# Mutating a minibinder against a HigA antitoxin

The binder covered a largely helical surface of a HigA family addiction module antitoxin from Actinomycetes, where aromatic and aliphatic side chains lie beside a charged edge. All structures here were modeled, so every effect on binding should be read as a prediction rather than a measurement.

Target sequence: MAVSIGVPPPRINEIVHGKRAVTADTAMRLGKYFGTSAQFWLNLQARYDLDLAEDRAAEQIAAITPLQAA

Starting binder, 80 residues: PRRKRAFSKVLKIAFRLASAIKTLKKAGLSPSTIASLASSAYESELREIEEDDDDDEADKGAITEAVKEAFEQLLAEMLA

Predicted starting complex, target first:
Amino acid sequence: MAVSIGVPPPRINEIVHGKRAVTADTAMRLGKYFGTSAQFWLNLQARYDLDLAEDRAAEQIAAITPLQAA
Amino acid sequence: PRRKRAFSKVLKIAFRLASAIKTLKKAGLSPSTIASLASSAYESELREIEEDDDDDEADKGAITEAVKEAFEQLLAEMLA
Repeated sequence: MAVSIGVPPPRINEIVHGKRAVTADTAMRLGKYFGTSAQFWLNLQARYDLDLAEDRAAEQIAAITPLQAA
Repeated sequence: PRRKRAFSKVLKIAFRLASAIKTLKKAGLSPSTIASLASSAYESELREIEEDDDDDEADKGAITEAVKEAFEQLLAEMLA
């Protein structure tokens, strides 16, 4: 897989173990290889990013006042 | 961190399922046969998530939901 899409094997291992983010370039390469959209792989990364943000900043985010309709 | 570990599982599972579907397509199987075989692999992944003692029940639920959504999207995109 890694060699077939021009991505070094260590990069794929880092992505799978959460050490490296799925970039747009990697997502496009994975999409081509598997026959999916690039968006599919980016959506997985976005879900991770939101989960991480919740773990790190939940109280700060909860303190934000929602925009009120006038 | 727990959340980073949970996402790593979802990504690993998505890679395995996508790889399985691609292999079955390369073998020339019909889309319905591929979906059936991939669904069996998916069910095995769900059982492994439930049996993992390292994750609490909330993490297992989040992983299961994310895997389900990923699998449904993989079928839609790879078998279209």

The binder's first helix ran from the target's Asp55 and Tyr48, past Val16 and Trp41, to Phe34. Its third helix met the target's Arg47, Phe40 and Ser37. All mutations below were in the binder, and each design was built from the best design so far and compared with it.

## Design 1: Phe7Tyr, Ala70Leu, Leu74Lys

These mutations were predicted to weaken binding. Phe7 had rested against the target's Leu44, Gln45 and Tyr48, while Ala70 and Leu74 both met its Phe40. Added bulk and charge may have suited that ring poorly, but the variant could not be placed reliably.

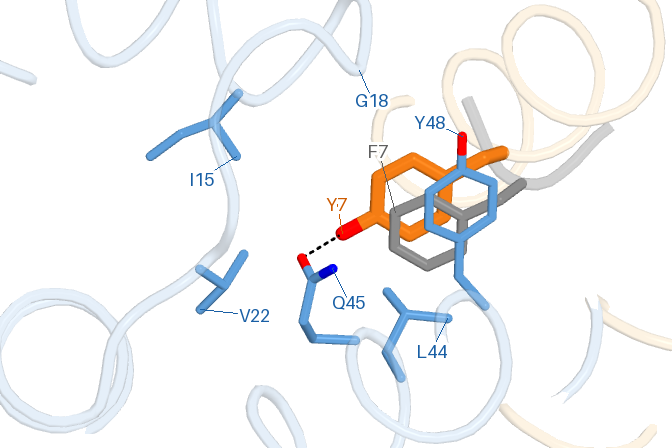
Phe7Tyr near the target's Leu44, Gln45 and Tyr48, with the old side chain gray, the new one orange and target residues blue. Only one of the repeated predictions is pictured each time, with dashes for its possible hydrogen bonds; the discussion ignores those that don't recur across predictions.

## Design 2: Phe15Met, Ala18His, Glu77Leu

Predicted affinity was lower, and the binding geometry was uncertain. Phe15 had touched the target's Met1 and Val16, and Ala18 its Phe34 and Trp41, where histidine might have been too large or polar. Leucine could not reproduce Glu77's hydrogen bonds to the target's Ser37.

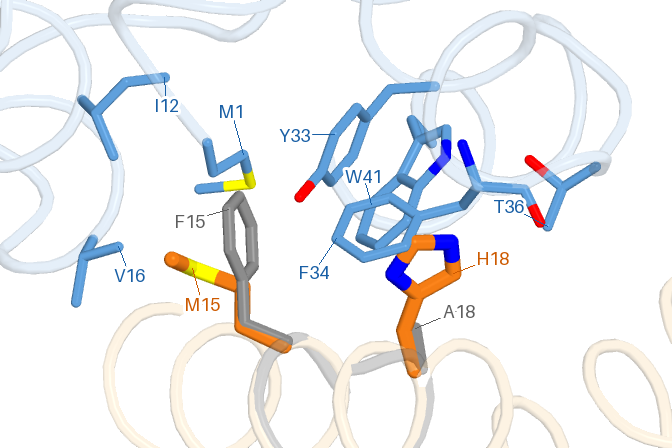
Phe15Met and Ala18His overlaid on the earlier pose, near the target's Met1, Val16, Phe34 and Trp41.

## Design 3: Lys12Arg

This mutation left predicted affinity about the same. Lysine had contacted the target's Val16 and His17. Arginine kept the positive charge and the Val16 contact, while the binder's Ser8 gained a hydrogen bond to the target's Gly18 backbone. Lysine was retained.

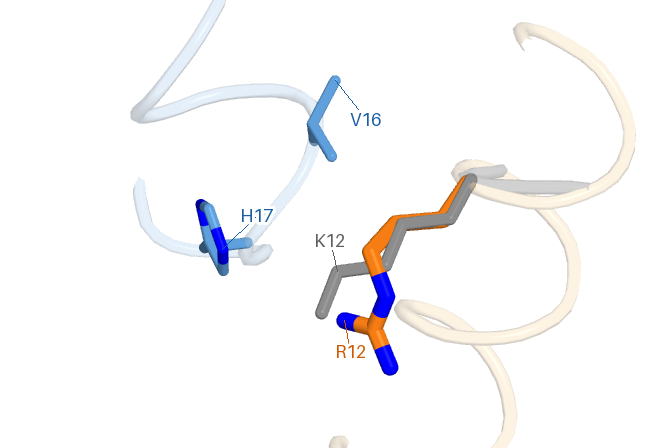
Lys12Arg beside the target's Val16 and His17.

## Design 4: Lys4Glu

Reversing this charge made little difference to predicted binding. Glutamate lay against the target's Tyr48 as lysine had, adding a hydrogen bond to it and a salt bridge to the target's Arg56. Such polar contacts may only have repaid the cost of shedding water. The mutation was not kept.

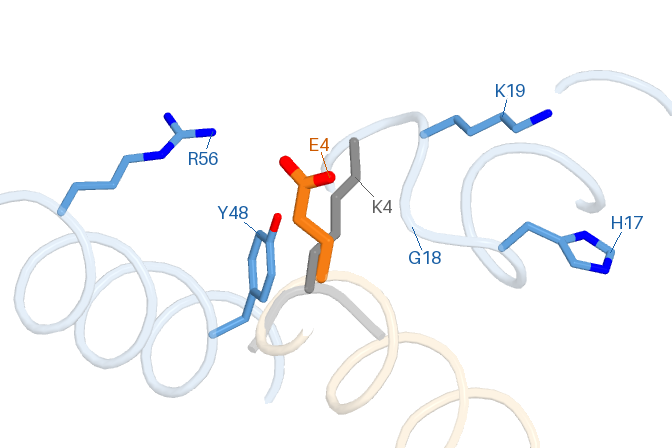
Lys4Glu with the target's Tyr48 and Arg56.

## Design 5: Phe7Leu, Ala14Met, Leu74Trp

The combination was predicted to destabilize the complex. Leucine removed the ring that had met the target's Tyr48. Ala14 had only grazed the target's Phe40, Trp41 and Leu44, and methionine there, or tryptophan in place of Leu74, may have crowded Phe40. No dependable model emerged to confirm this.

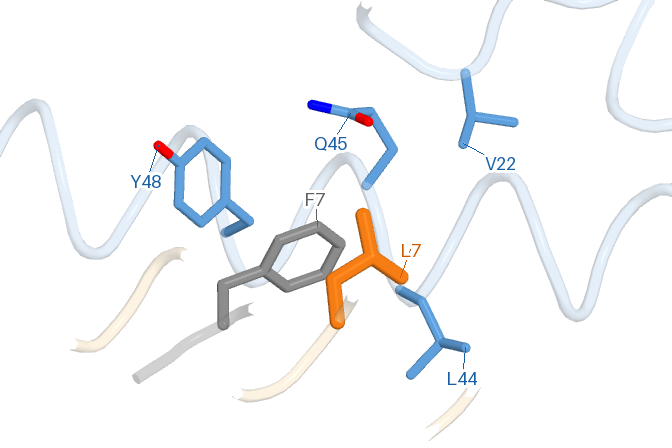
Phe7Leu near the target's Leu44, Gln45 and Tyr48.

## Design 6: Lys4Glu, Glu69Ser

Predicted affinity was essentially unchanged. Glu4 again touched the target's Tyr48, this time without the polar contacts. Ser69 gave up the salt bridge to the target's Arg47 and scarcely reached it, suggesting that this ion pair contributed little. Neither mutation was adopted.

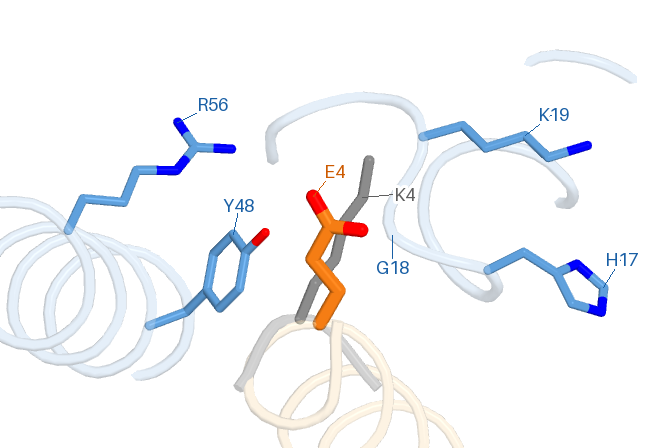
Lys4Glu among the target's His17, Tyr48 and Arg56.

## Design 7: Glu69Gln, Gln73Leu, Glu77Thr

Together these were predicted to weaken binding, with no trustworthy placement of the binder. The original residues had met the target's Arg47, Phe40 and Ser37, respectively. Since Design 6 tolerated losing the Arg47 salt bridge, the mutations at 73 and 77 were the likelier causes.

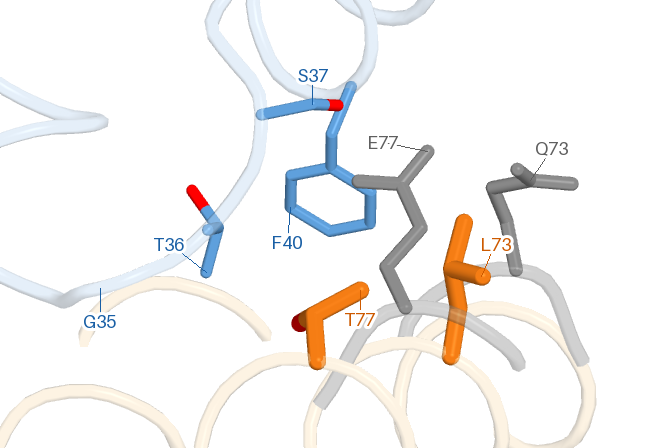
Glu77Thr and Gln73Leu near the target's Thr36, Ser37 and Phe40.

## Design 8: Ser8Glu, Leu11Tyr, Ala18Ser

This design had lower predicted affinity. Ser8 had hydrogen-bonded to the target's Val16 backbone, Leu11 had nestled among its Ile15, Val16 and Trp41, and Ala18 had met its Phe34 and Trp41. The new arrangement was unresolved, but larger or more polar groups plausibly fitted these close contacts badly.

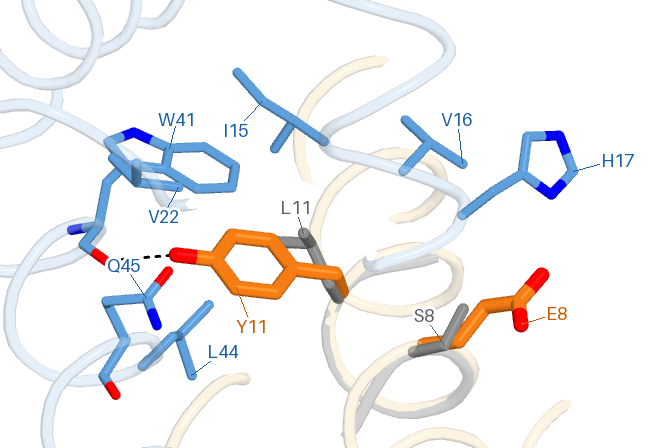
Leu11Tyr and Ser8Glu near the target's Ile15, Val16, His17 and Trp41.

## Design 9: Phe7Tyr, Ala18Lys, Glu77Leu

Predicted affinity fell sharply, and the binder's position was unclear. The mutations altered contacts with the target's Tyr48, Trp41 and Ser37 at once. Lys18 was a natural suspect, since it put a long, charged chain where a methyl group had met aromatic rings.

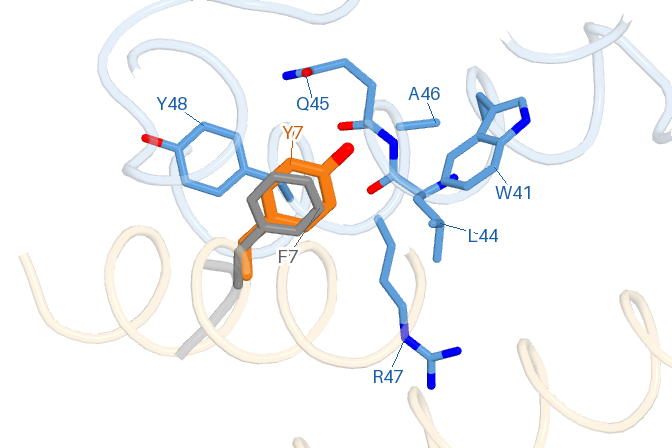
Phe7Tyr overlaid on the earlier pose, near the target's Leu44, Gln45 and Tyr48.

## Design 10: Glu65Gly

The complex was predicted to be about as stable as before. Glutamate and glycine alike only brushed the target's Arg47, so there was apparently little to lose. Glu65 stayed.

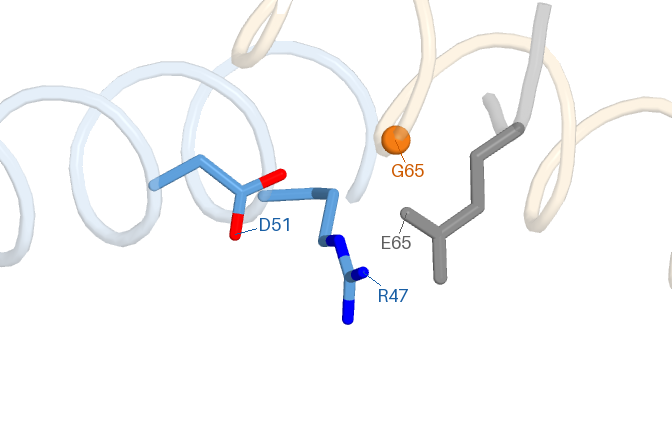
Glu65Gly near the target's Arg47 and Asp51.

## Design 11: Phe7Leu, Ser8Asn, Ala18Met

These substitutions were predicted to destabilize the complex and gave no reliable structure. They replaced the ring beside the target's Tyr48, the hydroxyl bonded to its Val16 backbone and the methyl against its Phe34 and Trp41. Methionine is nonpolar, so any harm at position 18 probably came from size.

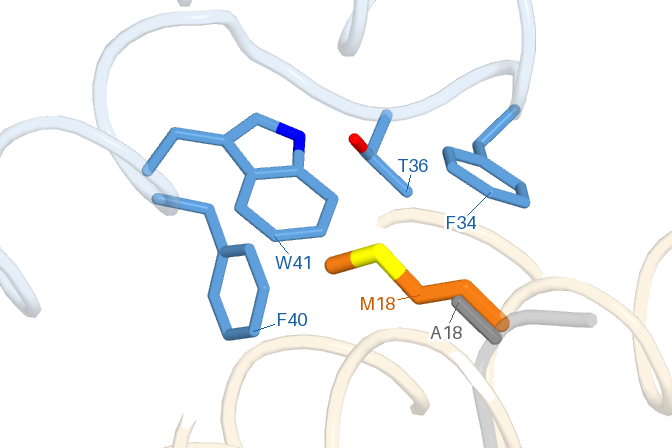
Ala18Met beside the target's Phe34, Phe40 and Trp41.

## Design 12: Phe15Leu, Ser40Lys

The pair was predicted to strengthen binding. Phe15 had contacted the target's Met1 and Val16; leucine kept Met1 and met Phe34 and Trp41, perhaps fitting that hydrophobic cluster better. Binder position 40 made no lasting target contact before or after, making Leu15 the likelier contributor, though it was not tested alone.

The gain came despite the binder's Arg3 losing its salt bridge to the target's Asp55, and Leu11 losing contact with the target's Val16. This became the best design so far.

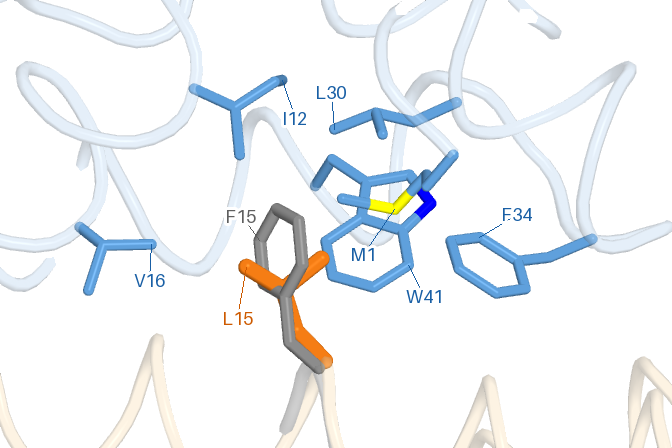
Phe15Leu among the target's Met1, Val16, Phe34 and Trp41.

## Design 13: Pro1Ala, Leu74Glu, Glu77Arg

Binding was predicted to weaken greatly, and no convincing arrangement was found. Pro1 had hardly touched the target's Asp55. More probably, the cost came from placing a carboxylate against the target's Phe40, or from replacing the hydrogen-bond acceptor at its Ser37 with arginine, a donor.

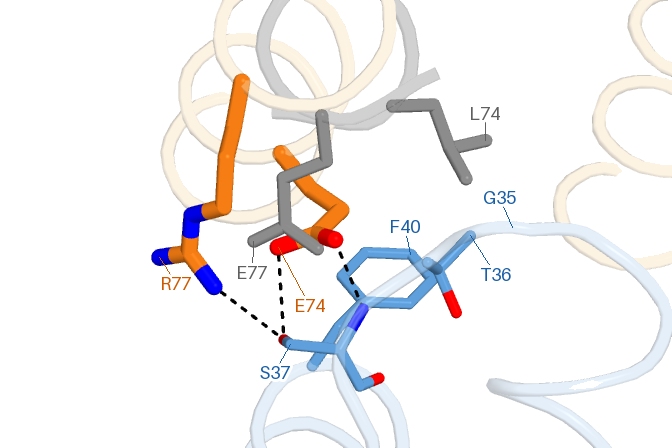
Glu77Arg and Leu74Glu near the target's Thr36, Ser37 and Phe40.

## Design 14: Arg3Pro, Ala66Gln, Glu69Gln

Predicted affinity was much higher. Arg3 had been touching only the target's Asp51, whereas proline sat against Tyr48, Asp51, Leu52 and Asp55. Proline is often well tolerated in a helix's first turn, and its compact ring may have let this end settle closer. The binder's Phe7 also gained contact with the target's Gly18, and Leu11 recovered Val16.

Gln66 met the target's Arg47 as alanine had, while Gln69 lost the salt bridge to it. The contacts pointed toward Pro3 without isolating it, and all three mutations were carried forward.

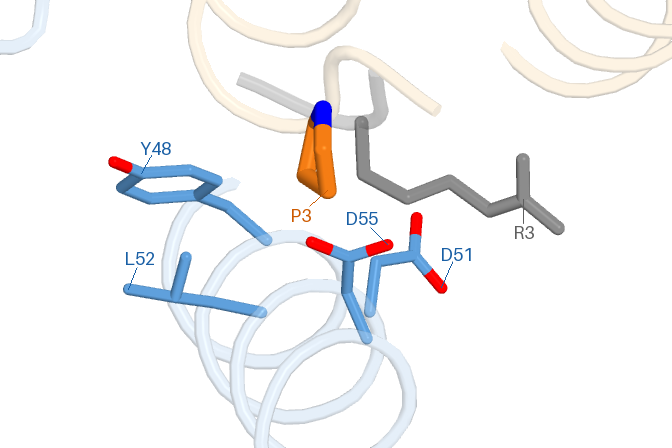
Arg3Pro with the target's Tyr48, Asp51, Leu52 and Asp55.

## Design 15: Ser19Gly, Leu74Gln

These mutations were predicted to destabilize the complex severely, leaving its geometry in doubt. Ser19 had only skimmed the target's Phe34, but glycine could have loosened the helix. Glutamine put a polar amide where Leu74 had covered the target's Phe40. Either could have been responsible.

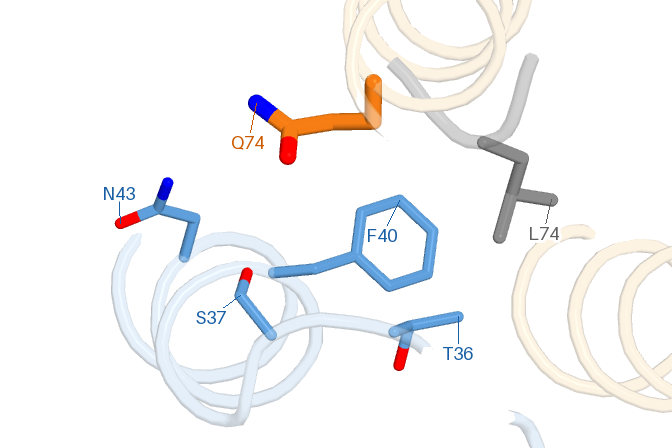
Leu74Gln near the target's Thr36, Phe40 and Asn43.

## Design 16: Pro3Lys, Ser8Val

The predicted result was far weaker binding. Lys3 formed a salt bridge with the target's Asp55 but lost Leu52. Valine, lacking a hydroxyl, gave up Ser8's hydrogen bond to the target's Val16 backbone. The contacts that Phe7 and Leu11 had gained in Design 14 also disappeared, suggesting that the helix sat less snugly.

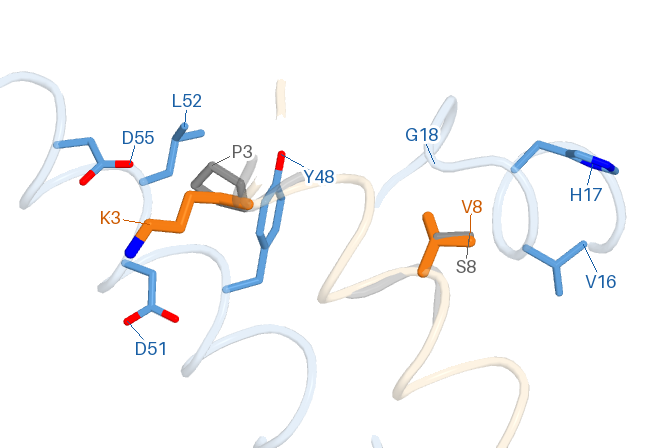
Pro3Lys and Ser8Val with the target's Val16, His17, Tyr48, Leu52 and Asp55.

## Design 17: Phe7Tyr, Leu11Met, Glu77Ser

Predicted affinity held roughly steady. Tyr7 hydrogen-bonded to the target's Ile15 backbone and kept Gly18 and Tyr48, but lost Leu44 and Gln45. Met11 stayed against the target's Val16 and Trp41, trading Ile15 for Leu44. Ser77 lost the hydrogen bonds to the target's Ser37.

Gains and losses may have canceled, which cautioned against blaming earlier setbacks on Tyr7 or the loss of Glu77 alone. None of the three was kept.

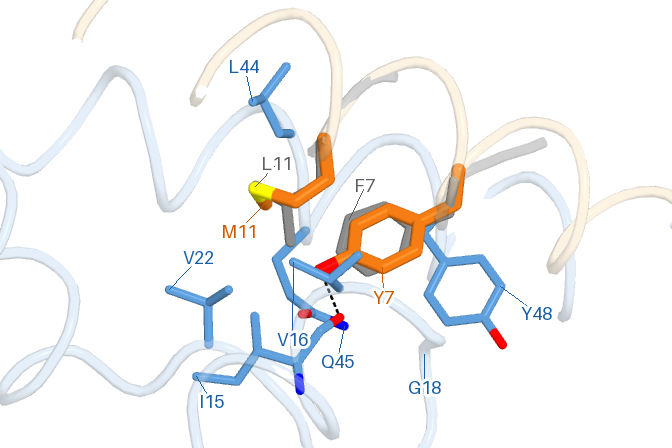
Phe7Tyr and Leu11Met near the target's Ile15, Val16, Leu44 and Tyr48.

## Design 18: Lys4Thr

This single mutation was predicted to strengthen binding and was carried forward. Lysine had by now stretched across the target's His17, Gly18 and Tyr48; threonine touched only Tyr48 and hydrogen-bonded to it. Glutamate had made such a bond without benefit in the starting binder, so threonine's short, uncharged side chain, or its pairing with Pro3, may also have mattered.

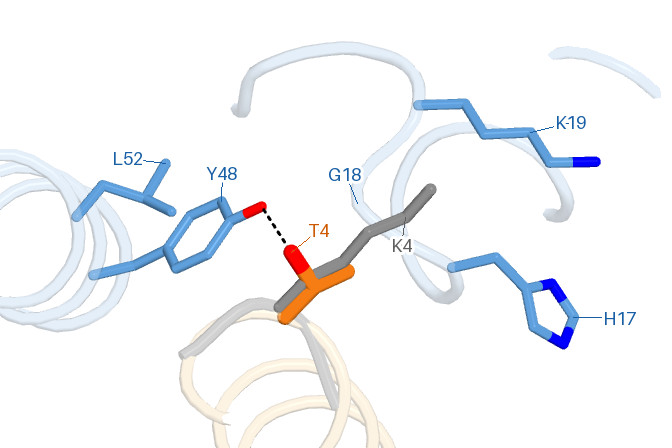
Lys4Thr beside the target's His17, Gly18 and Tyr48.

## Design 19: Ser8Ala, Ala70Gly, Glu77Thr

Predicted affinity was far lower, with no well-defined binding mode. Alanine could not keep Ser8's hydrogen bond to the target's Val16, and glycine removed the methyl against its Phe40. Threonine was probably too short to bond to the target's Ser37, although Design 17 had tolerated a similar loss.

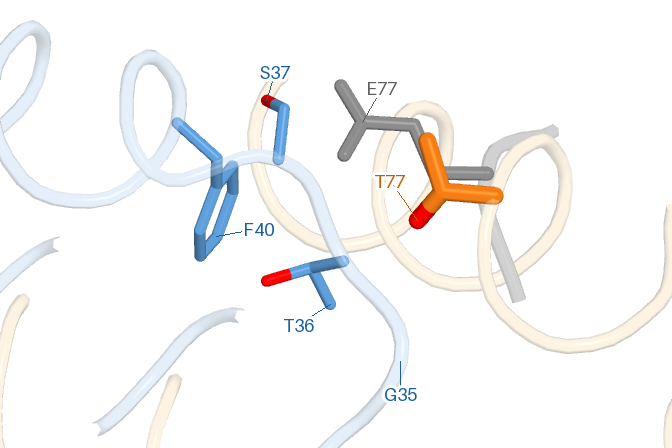
Glu77Thr near the target's Gly35, Thr36 and Ser37.

## What this target wants from a binder

Design 18 was the best overall, with a confidently modeled interface and much higher predicted affinity than the start. It carried Arg3Pro, Lys4Thr, Phe15Leu, Ser40Lys, Ala66Gln and Glu69Gln.

Final binder: PRPTRAFSKVLKIALRLASAIKTLKKAGLSPSTIASLASKAYESELREIEEDDDDDEADKGAITEQVKQAFEQLLAEMLA

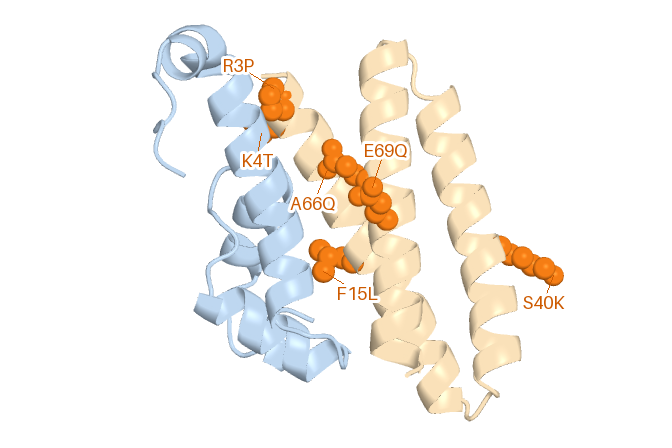
The final complex, with the target pale blue, the binder pale orange and side chains that differ from the start as orange spheres.

The predictions favored compact residues at the start of the first helix: Pro3 against the target's Tyr48 and Leu52, and Thr4 hydrogen-bonded to Tyr48. Further along, they favored an aromatic ring at 7, serine at 8 for the target's Val16 backbone, aliphatic chains at 11 and 15 against its Trp41, and a small alanine at 18 beside its Phe34. Lys22, never varied, bonded to the target's Tyr33 backbone.

On the third helix, the favored design surrounded the target's Phe40 with Ala70, Gln73 and Leu74, and laid Met78 against its Phe34. Glu77 bonded to the target's Ser37 but appeared replaceable in one combination.

The predictions argued against bulk or polarity at 18, charged, polar or oversized residues at 74, and replacing Ser8 or Ala70. Every design altering those positions had lower predicted affinity, though always alongside other mutations. Salt bridges to the target's Arg47, Asp55 and Arg56 brought no evident benefit, so the predictions favored close nonpolar fit and well-placed hydroxyls over added charge pairs.